Student: The target is a terminase, and the binder is a nanobody. What does the site look like?

Tutor: It is mostly helical, mixing leucines with polar and acidic residues, with loops alongside.

Student: Here is the target sequence: MAGFLEYPEFDWERPLVVQKKYVKSRDDLRIKLIRILQERKKYEEPFKDLVEQYISLWETSQLLRQDIKLNGIRIDGKKNDSVSLQVNVNKQMMVMLEKLGIEAKELKSEDGEDI

And here is the starting nanobody: QVQLQESGGGLVQPGGSLRLSCAASGFTFTASIMSWVRQAPGEGREWVSSIISNGGFTYYADSVKGRFTIARDNVKNTLYLLMDSLKSDDTAVYYCARIALEEPGRSWGQGTQVTVSS

Folding the sequences together gives this model.
Amino acid sequence: MAGFLEYPEFDWERPLVVQKKYVKSRDDLRIKLIRILQERKKYEEPFKDLVEQYISLWETSQLLRQDIKLNGIRIDGKKNDSVSLQVNVNKQMMVMLEKLGIEAKELKSEDGEDI
Amino acid sequence: QVQLQESGGGLVQPGGSLRLSCAASGFTFTASIMSWVRQAPGEGREWVSSIISNGGFTYYADSVKGRFTIARDNVKNTLYLLMDSLKSDDTAVYYCARIALEEPGRSWGQGTQVTVSS
Repeated sequence: MAGFLEYPEFDWERPLVVQKKYVKSRDDLRIKLIRILQERKKYEEPFKDLVEQYISLWETSQLLRQDIKLNGIRIDGKKNDSVSLQVNVNKQMMVMLEKLGIEAKELKSEDGEDI
Repeated sequence: QVQLQESGGGLVQPGGSLRLSCAASGFTFTASIMSWVRQAPGEGREWVSSIISNGGFTYYADSVKGRFTIARDNVKNTLYLLMDSLKSDDTAVYYCARIALEEPGRSWGQGTQVTVSS
């Protein structure tokens, strides 16, 4: 079984948007979400919007990871706010998957198995 | 180049209201995490609120929940903080901050002073 990797390690010291690994990971995730919905005959509004919201949250999660890698888990003796935001963003991503009717394990599966 | 310019601070009495603005340019505003952070005299910077994606998700520190509202206007590339029921504890310099896909690290504005005193 070849599933989606959640995402590879990126070069955290460079802009994410210029990295081929980042763009590929984002685009592959979008394509898999769309494919699952198309196979279920659900790729229409409001689900199209939910896919893009999920991708936006995924990108936000990577930005938060980048901030934590660059600045650490504490700034000026206080908890880095990106740590708390990461928890909230991850929870919201799970909520989006629930609204899409997609379980996280399905993002790791190949086509034609469970969809 | 990235520019963040805060405004709207001032002197206000306890219980009063202020609206802070942060004019943003030089980056893709809609793909950024935008935050308000404040620094009171003699203290470290304290996170206040964040808004992520196209304004769909907002988060607040416990100290400001129910009193402050963060918003963004993606047409004007402007971040707002509506502050209601202000207390003396809210006295601080308020900074606009961003994290974006186009560069690593955080960008900050120059800050705007909010003073709550009777």

Tutor: Numbering runs sequentially along each chain, not by an antibody scheme. All the structures and binding outcomes we discuss are computed predictions, not measurements. Each mutant is compared with the parent, meaning the best design so far.

Student: Does the Ser50Phe mutant retain less affinity for the target than the parent?

Tutor: Yes, it is predicted to retain far less. The binder's Ser50, in CDR2, rests against target Leu85, and with phenylalanine no reliable complex emerges. The ring is probably too bulky for that space.

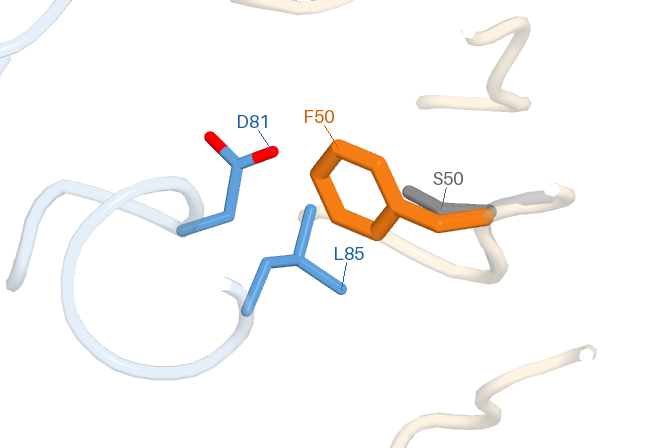
Ser50Phe is overlaid on the parent's pose, with the old side chain gray, the new one orange, and target Asp81 and Leu85 blue. These views use one predicted model apiece and draw its polar contacts as dashes; the text goes by what most predictions agree on, which may be fewer bonds.

Student: Does the mutant with Glu102Asn and Arg106Lys lose affinity?

Tutor: Yes, predicted affinity is lost. In CDR3, Arg106 forms salt bridges with target Asp67 and Asp81 and hydrogen bonds with Asn80 and Ser82. Lysine keeps the Asp81 and Asn80 bonds but loses Ser82 and merely leans on Asp67. Binder residue 102 only grazes target Pro15 and Val17 either way. Elsewhere, CDR3 loses packing against target Glu13, Arg14 and Leu16, while binder Tyr59 gains target Val89. Lysine may lack arginine's broad bonding reach, though neither mutation is isolated.

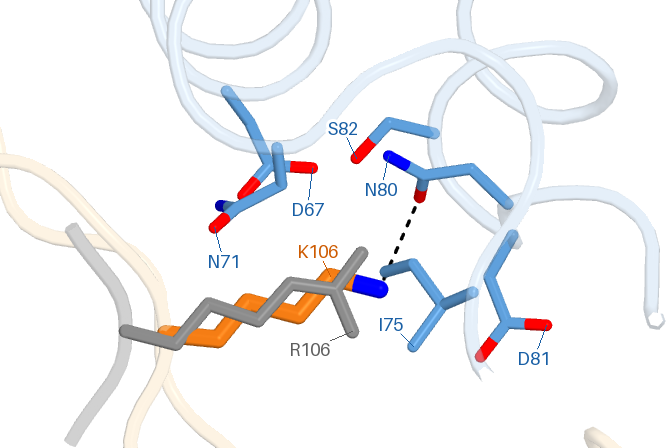
Arg106Lys is shown with target Asp67, Asn80, Asp81 and Ser82.

Student: Is Gly105Leu a gain or a loss for binding, in your view?

Tutor: Seemingly a large loss, as modelled. The binder's Gly105 just brushes target Leu70, and the mutant cannot be placed with confidence. CDR3 may need glycine's backbone freedom or its small size here.

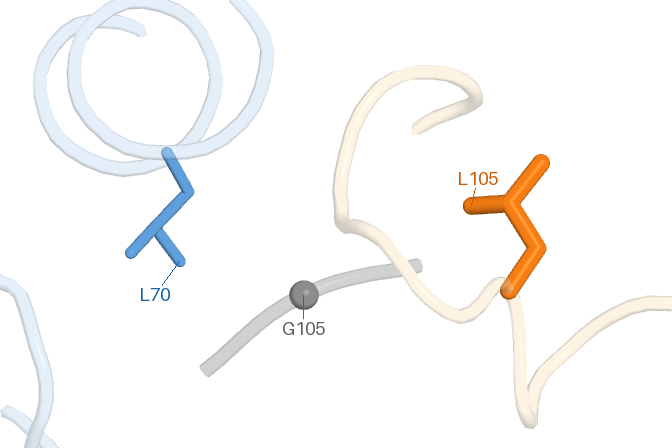
Gly105Leu is overlaid on the parent's pose beside target Leu70.

Student: Does Ala100Ile render the binder less effective?

Tutor: Yes, far less effective in the prediction. Ala100 in CDR3 has only marginal contact with target Leu63 and Gln66, and the mutant finds no convincing fit. A branched side chain may crowd the loop.

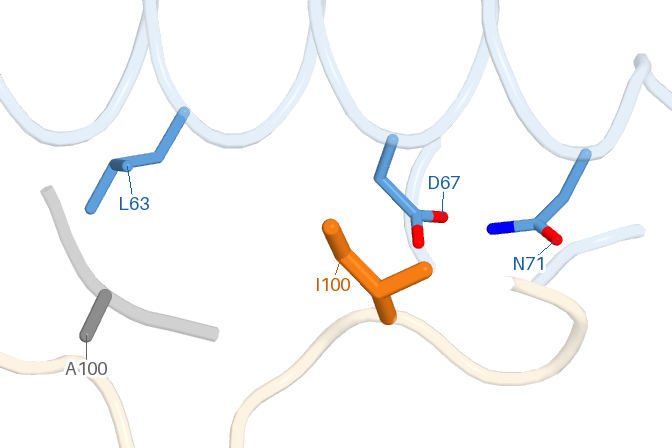
Ala100Ile is overlaid on the parent's pose near target Leu63, Asp67 and Asn71.

Student: Would you expect Ile99Val with Ala100Val to loosen the binder's hold?

Tutor: Yes, I expect it to loosen greatly. The parent's Ile99 lies against target Leu63 and Asp67, with Ala100 scarcely involved, and the mutant has no dependable placement. Shortening residue 99 could cost packing, while branching at 100 could again crowd the loop.

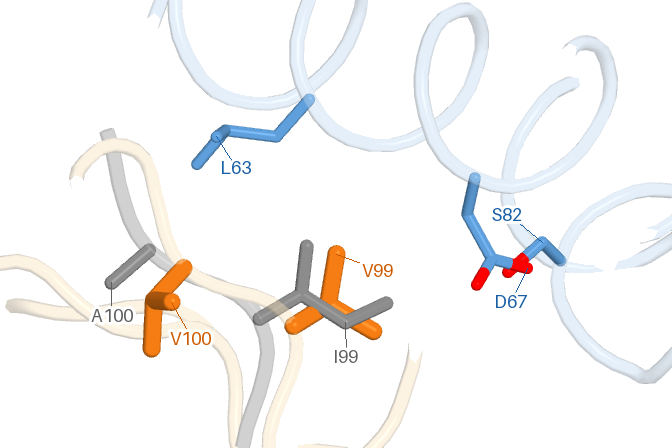
Ile99Val and Ala100Val are shown with target Leu63, Asp67 and Ser82.

Student: Does the Arg106Ile mutant retain less affinity than the parent?

Tutor: Yes, far less by prediction, and no credible complex forms. Isoleucine cannot reproduce arginine's salt bridges to target Asp67 and Asp81 or its hydrogen bonds, which suggests this acidic patch needs a positive partner.

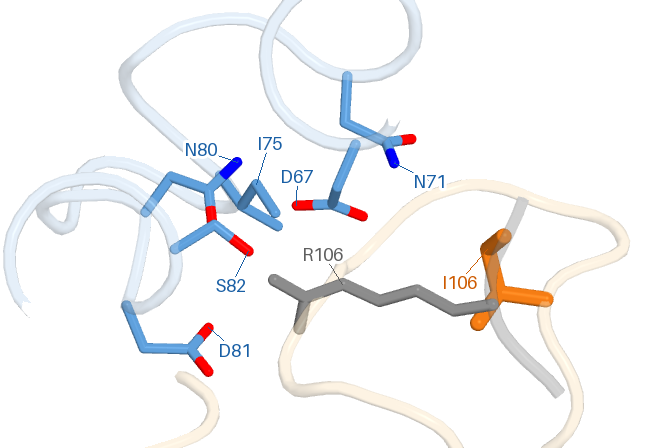
Arg106Ile is overlaid on the parent's pose among target Asp67, Asn80, Asp81 and Ser82.

Student: Does the Ile99Arg mutant lose affinity?

Tutor: Yes, much of the computed affinity is lost. Isoleucine's packing against target Leu63 and Asp67 gives way to an uncertain arrangement. Despite the nearby aspartate, this spot seems to suit a compact hydrophobic residue, perhaps because binder Arg106 already pairs with that charge.

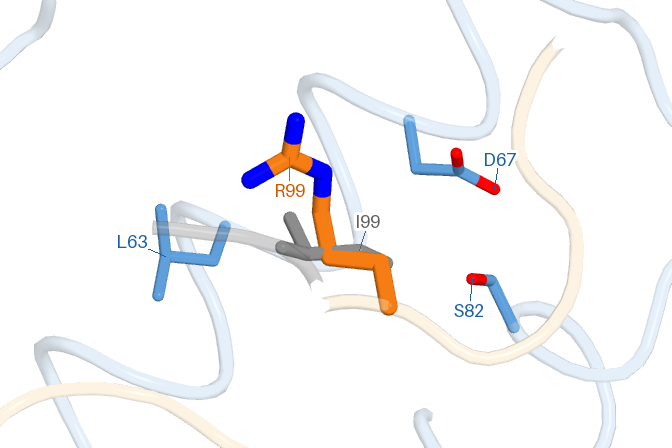
Ile99Arg is overlaid on the parent's pose near target Leu63, Asp67 and Ser82.

Student: Is Ile52Asn with Arg106Lys a gain or a loss?

Tutor: A large predicted loss, with no trustworthy binding geometry. Ile52 in CDR2 normally sits against target Thr60. Making it polar may compound the weaker network around target Asp67 seen earlier with lysine, but the effects cannot be separated.

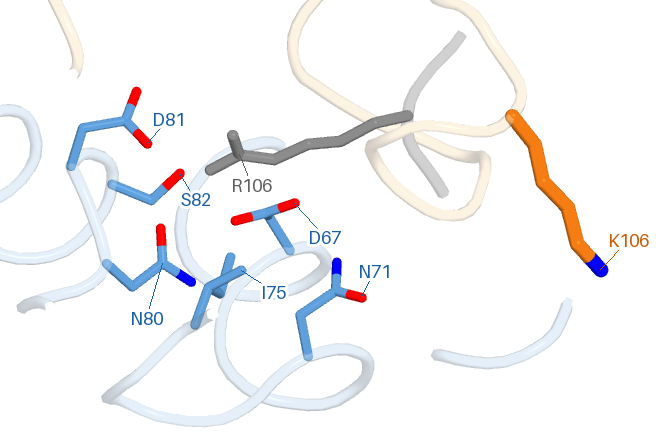
Arg106Lys is overlaid on the parent's pose among target Asp67, Asn80, Asp81 and Ser82.

Student: Do Glu103Phe and Pro104Met render the binder less effective?

Tutor: Yes, much less effective, as modelled. In the parent, Glu103 skims target Pro15, while Pro104 nestles against the target loop of Glu13, Arg14 and Pro15. The mutant's placement is unresolved, so contacts cannot tell us which mutation matters.

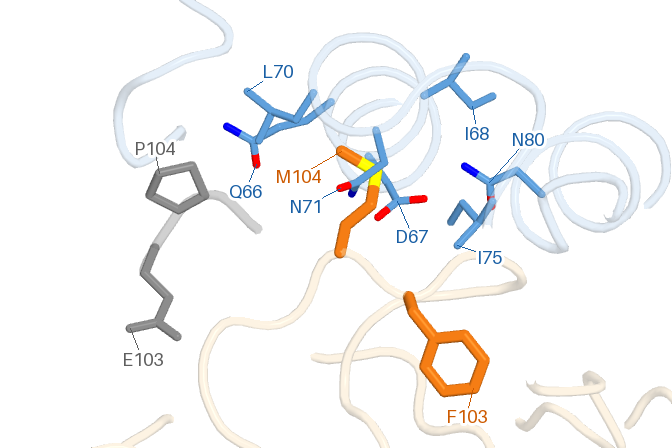
Glu103Phe and Pro104Met are overlaid on the parent's pose near target Gln66, Asp67, Leu70 and Asn71.

Student: Would you expect Phe57Asn with Glu102Gly to loosen the hold?

Tutor: Yes, the predicted hold loosens sharply, leaving no well-defined complex. The CDR2 ring that covers target Leu57 and Gln92 is gone. Binder Glu102 hardly meets the target, but glycine there could make CDR3 too flexible.

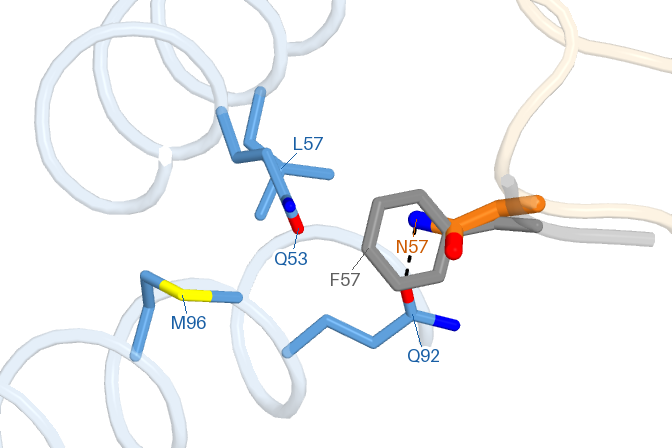
Phe57Asn is shown with target Gln53, Leu57, Gln92 and Met96.

Student: Does the Ser53Thr mutant retain less affinity than the parent?

Tutor: No, it is predicted to hold more, and it becomes the parent. Ser53 in CDR2 only grazes target Ser56 and Thr60, whereas threonine settles against Ser56. Its extra methyl group plausibly fills a small gap. The gain comes despite binder Arg106 losing its hydrogen bond to target Ser82.

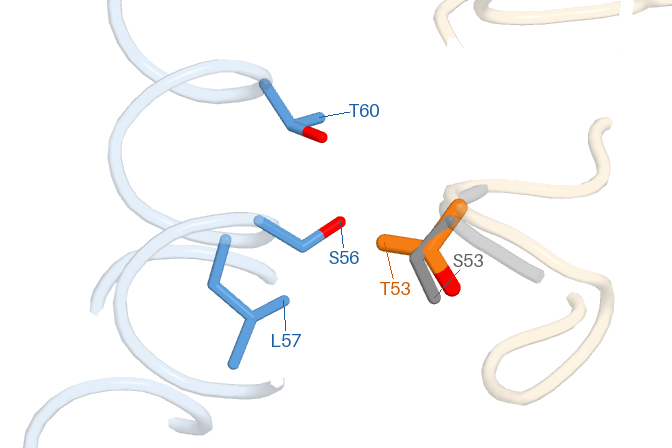
Ser53Thr is shown with target Ser56, Leu57 and Thr60.

Student: Does Pro104Met on this parent lose affinity?

Tutor: No, predicted affinity is roughly preserved, and the parent keeps its proline. Methionine maintains the contacts with target Glu13, Arg14 and Pro15 and adds Leu70, without clear benefit. That points toward Glu103Phe, or the combination, as the earlier pair's problem, although the parent differs.

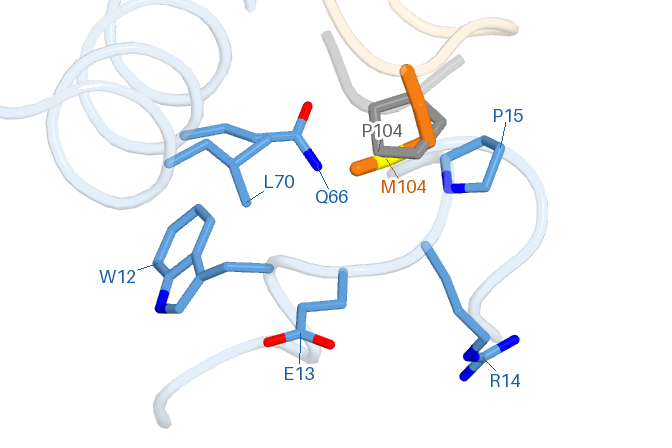
Pro104Met is shown with target Glu13, Arg14, Pro15 and Leu70.

Student: Is Phe57Asn alone a gain or a loss?

Tutor: Seemingly a loss, by the prediction. Asparagine hydrogen-bonds to target Gln92 but gives up the ring's packing against Leu57 and Gln92. A salt bridge also appears between binder Arg45 and target Asp76. These polar contacts apparently do not repay the lost hydrophobic surface.

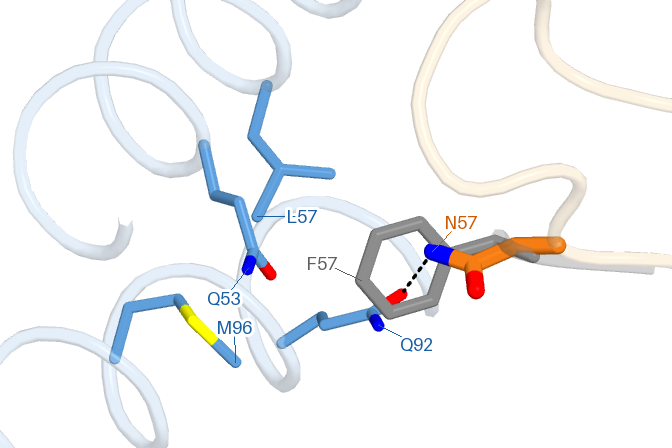
Phe57Asn is shown beside target Leu57 and Gln92, along with Gln53 and Met96.

Student: Do Ala31Val and Gly55Asn render the binder less effective?

Tutor: No, more effective as modelled, so both join Ser53Thr in the parent. Ala31 in CDR1 scarcely reaches target Leu63, while valine presses against Glu59 and Thr60. Binder Gly55 has no steady contact, and asparagine just brushes target Leu57. Framework Arg45 gains the bridge to target Asp76, and binder Ile33 loses target Leu63. Valine's added packing is a plausible cause, but the credit belongs to the pair.

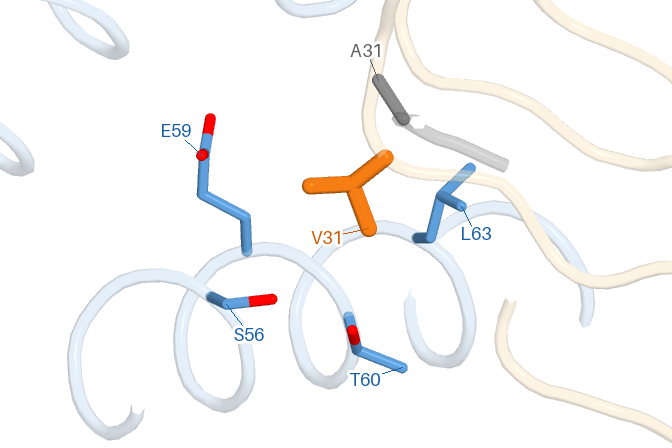
Ala31Val is shown with target Ser56, Glu59, Thr60 and Leu63.

Student: Would you expect Ser35Val with Leu101Met to loosen the hold?

Tutor: Yes, it is expected to loosen. Binder residue 35 stays at the fringe of target Asp81. Met101 keeps leucine's backbone hydrogen bonds to target Leu16 and Val17 and its packing against Glu59 and Leu63, but trades Leu16 packing for Tyr22. Target Leu63 loses binder Ile99 and regains Ile33, while binder Tyr59 gains a hydrogen bond to target Gln92. The reshuffled packing may fit less well, or valine may disturb the nanobody itself.

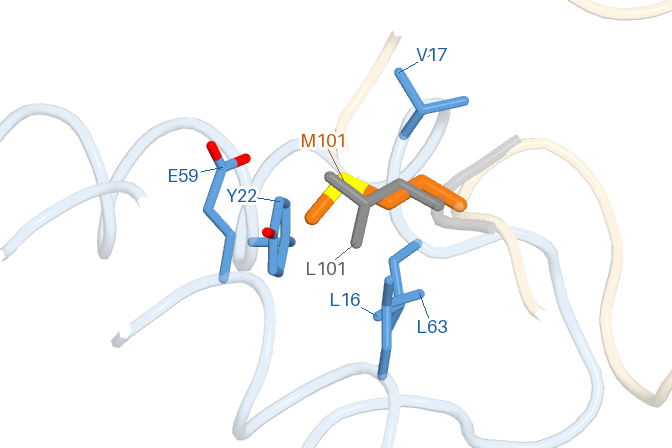
Leu101Met is shown with target Leu16, Val17, Tyr22, Glu59 and Leu63.

Student: Does the mutant with Ser32Tyr and Pro104Tyr retain less affinity than the parent?

Tutor: Yes, it is predicted to retain far less. Binder residue 32 only skims target Leu63 either way. Tyr104 keeps target Glu13 and Arg14 but exchanges Pro15 for Leu70. Those modest shifts do not explain so large a drop, and either ring could be responsible.

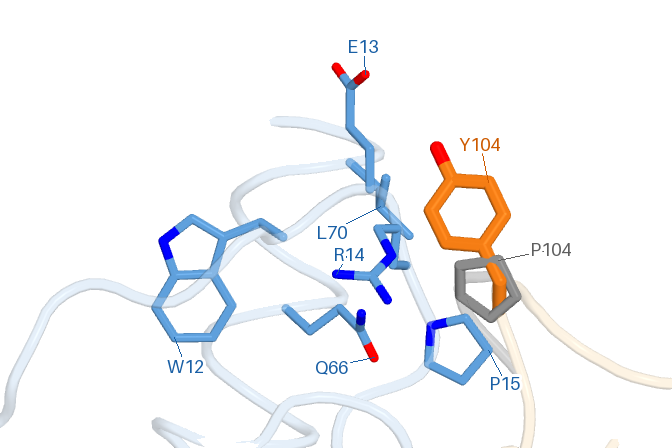
Pro104Tyr is shown with target Glu13, Arg14, Pro15 and Leu70.

Student: Which design ranks best overall?

Tutor: The one carrying Ala31Val, Ser53Thr and Gly55Asn. It is predicted to bind far better than the start, with moderate confidence in its interface. Its sequence is: QVQLQESGGGLVQPGGSLRLSCAASGFTFTVSIMSWVRQAPGEGREWVSSIITNNGFTYYADSVKGRFTIARDNVKNTLYLLMDSLKSDDTAVYYCARIALEEPGRSWGQGTQVTVSS

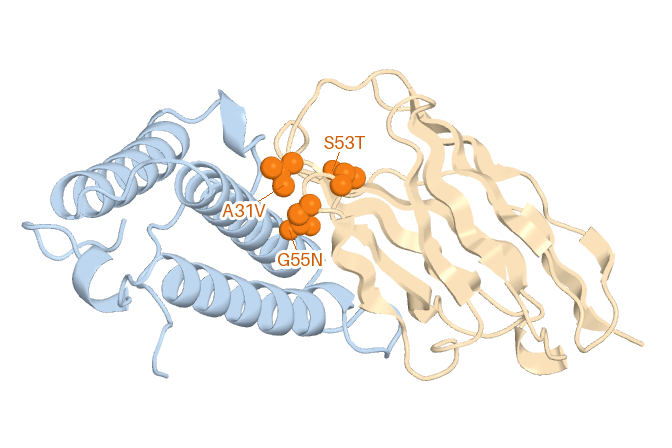
The whole final complex shows the target in pale blue and the binder in pale orange, with Ala31Val, Ser53Thr and Gly55Asn as orange spheres.

Student: What does this target want from a binder?

Tutor: The predictions favor hydrophobic side chains of moderate size along the target helix from Glu59 to Asp67, supplied by binder Val31, Ile33, Ile52, Ile99 and Leu101, with threonine nearby at 53. They favor aromatics beside that patch: Phe57 against target Leu57 and Gln92, and, though never varied, Tyr59 against target Leu85 and Asn88 and Trp47 against target Asp81.

In CDR3, they favor arginine at 106 between target Asp67 and Asp81, and Leu101's backbone paired with target Leu16 and Val17. Proline or methionine at 104 can cover the target loop around Pro15. Framework Arg45 and Glu46 extend the interface to target Asp76 and Lys78.

They disfavor bulk at binder positions 50, 100 and 105, arginine at 99, a small polar residue at 57, and removing the charge at 106. The favored changes are modest enlargements at lightly engaged positions in CDR1 and CDR2 that leave the main anchors in place.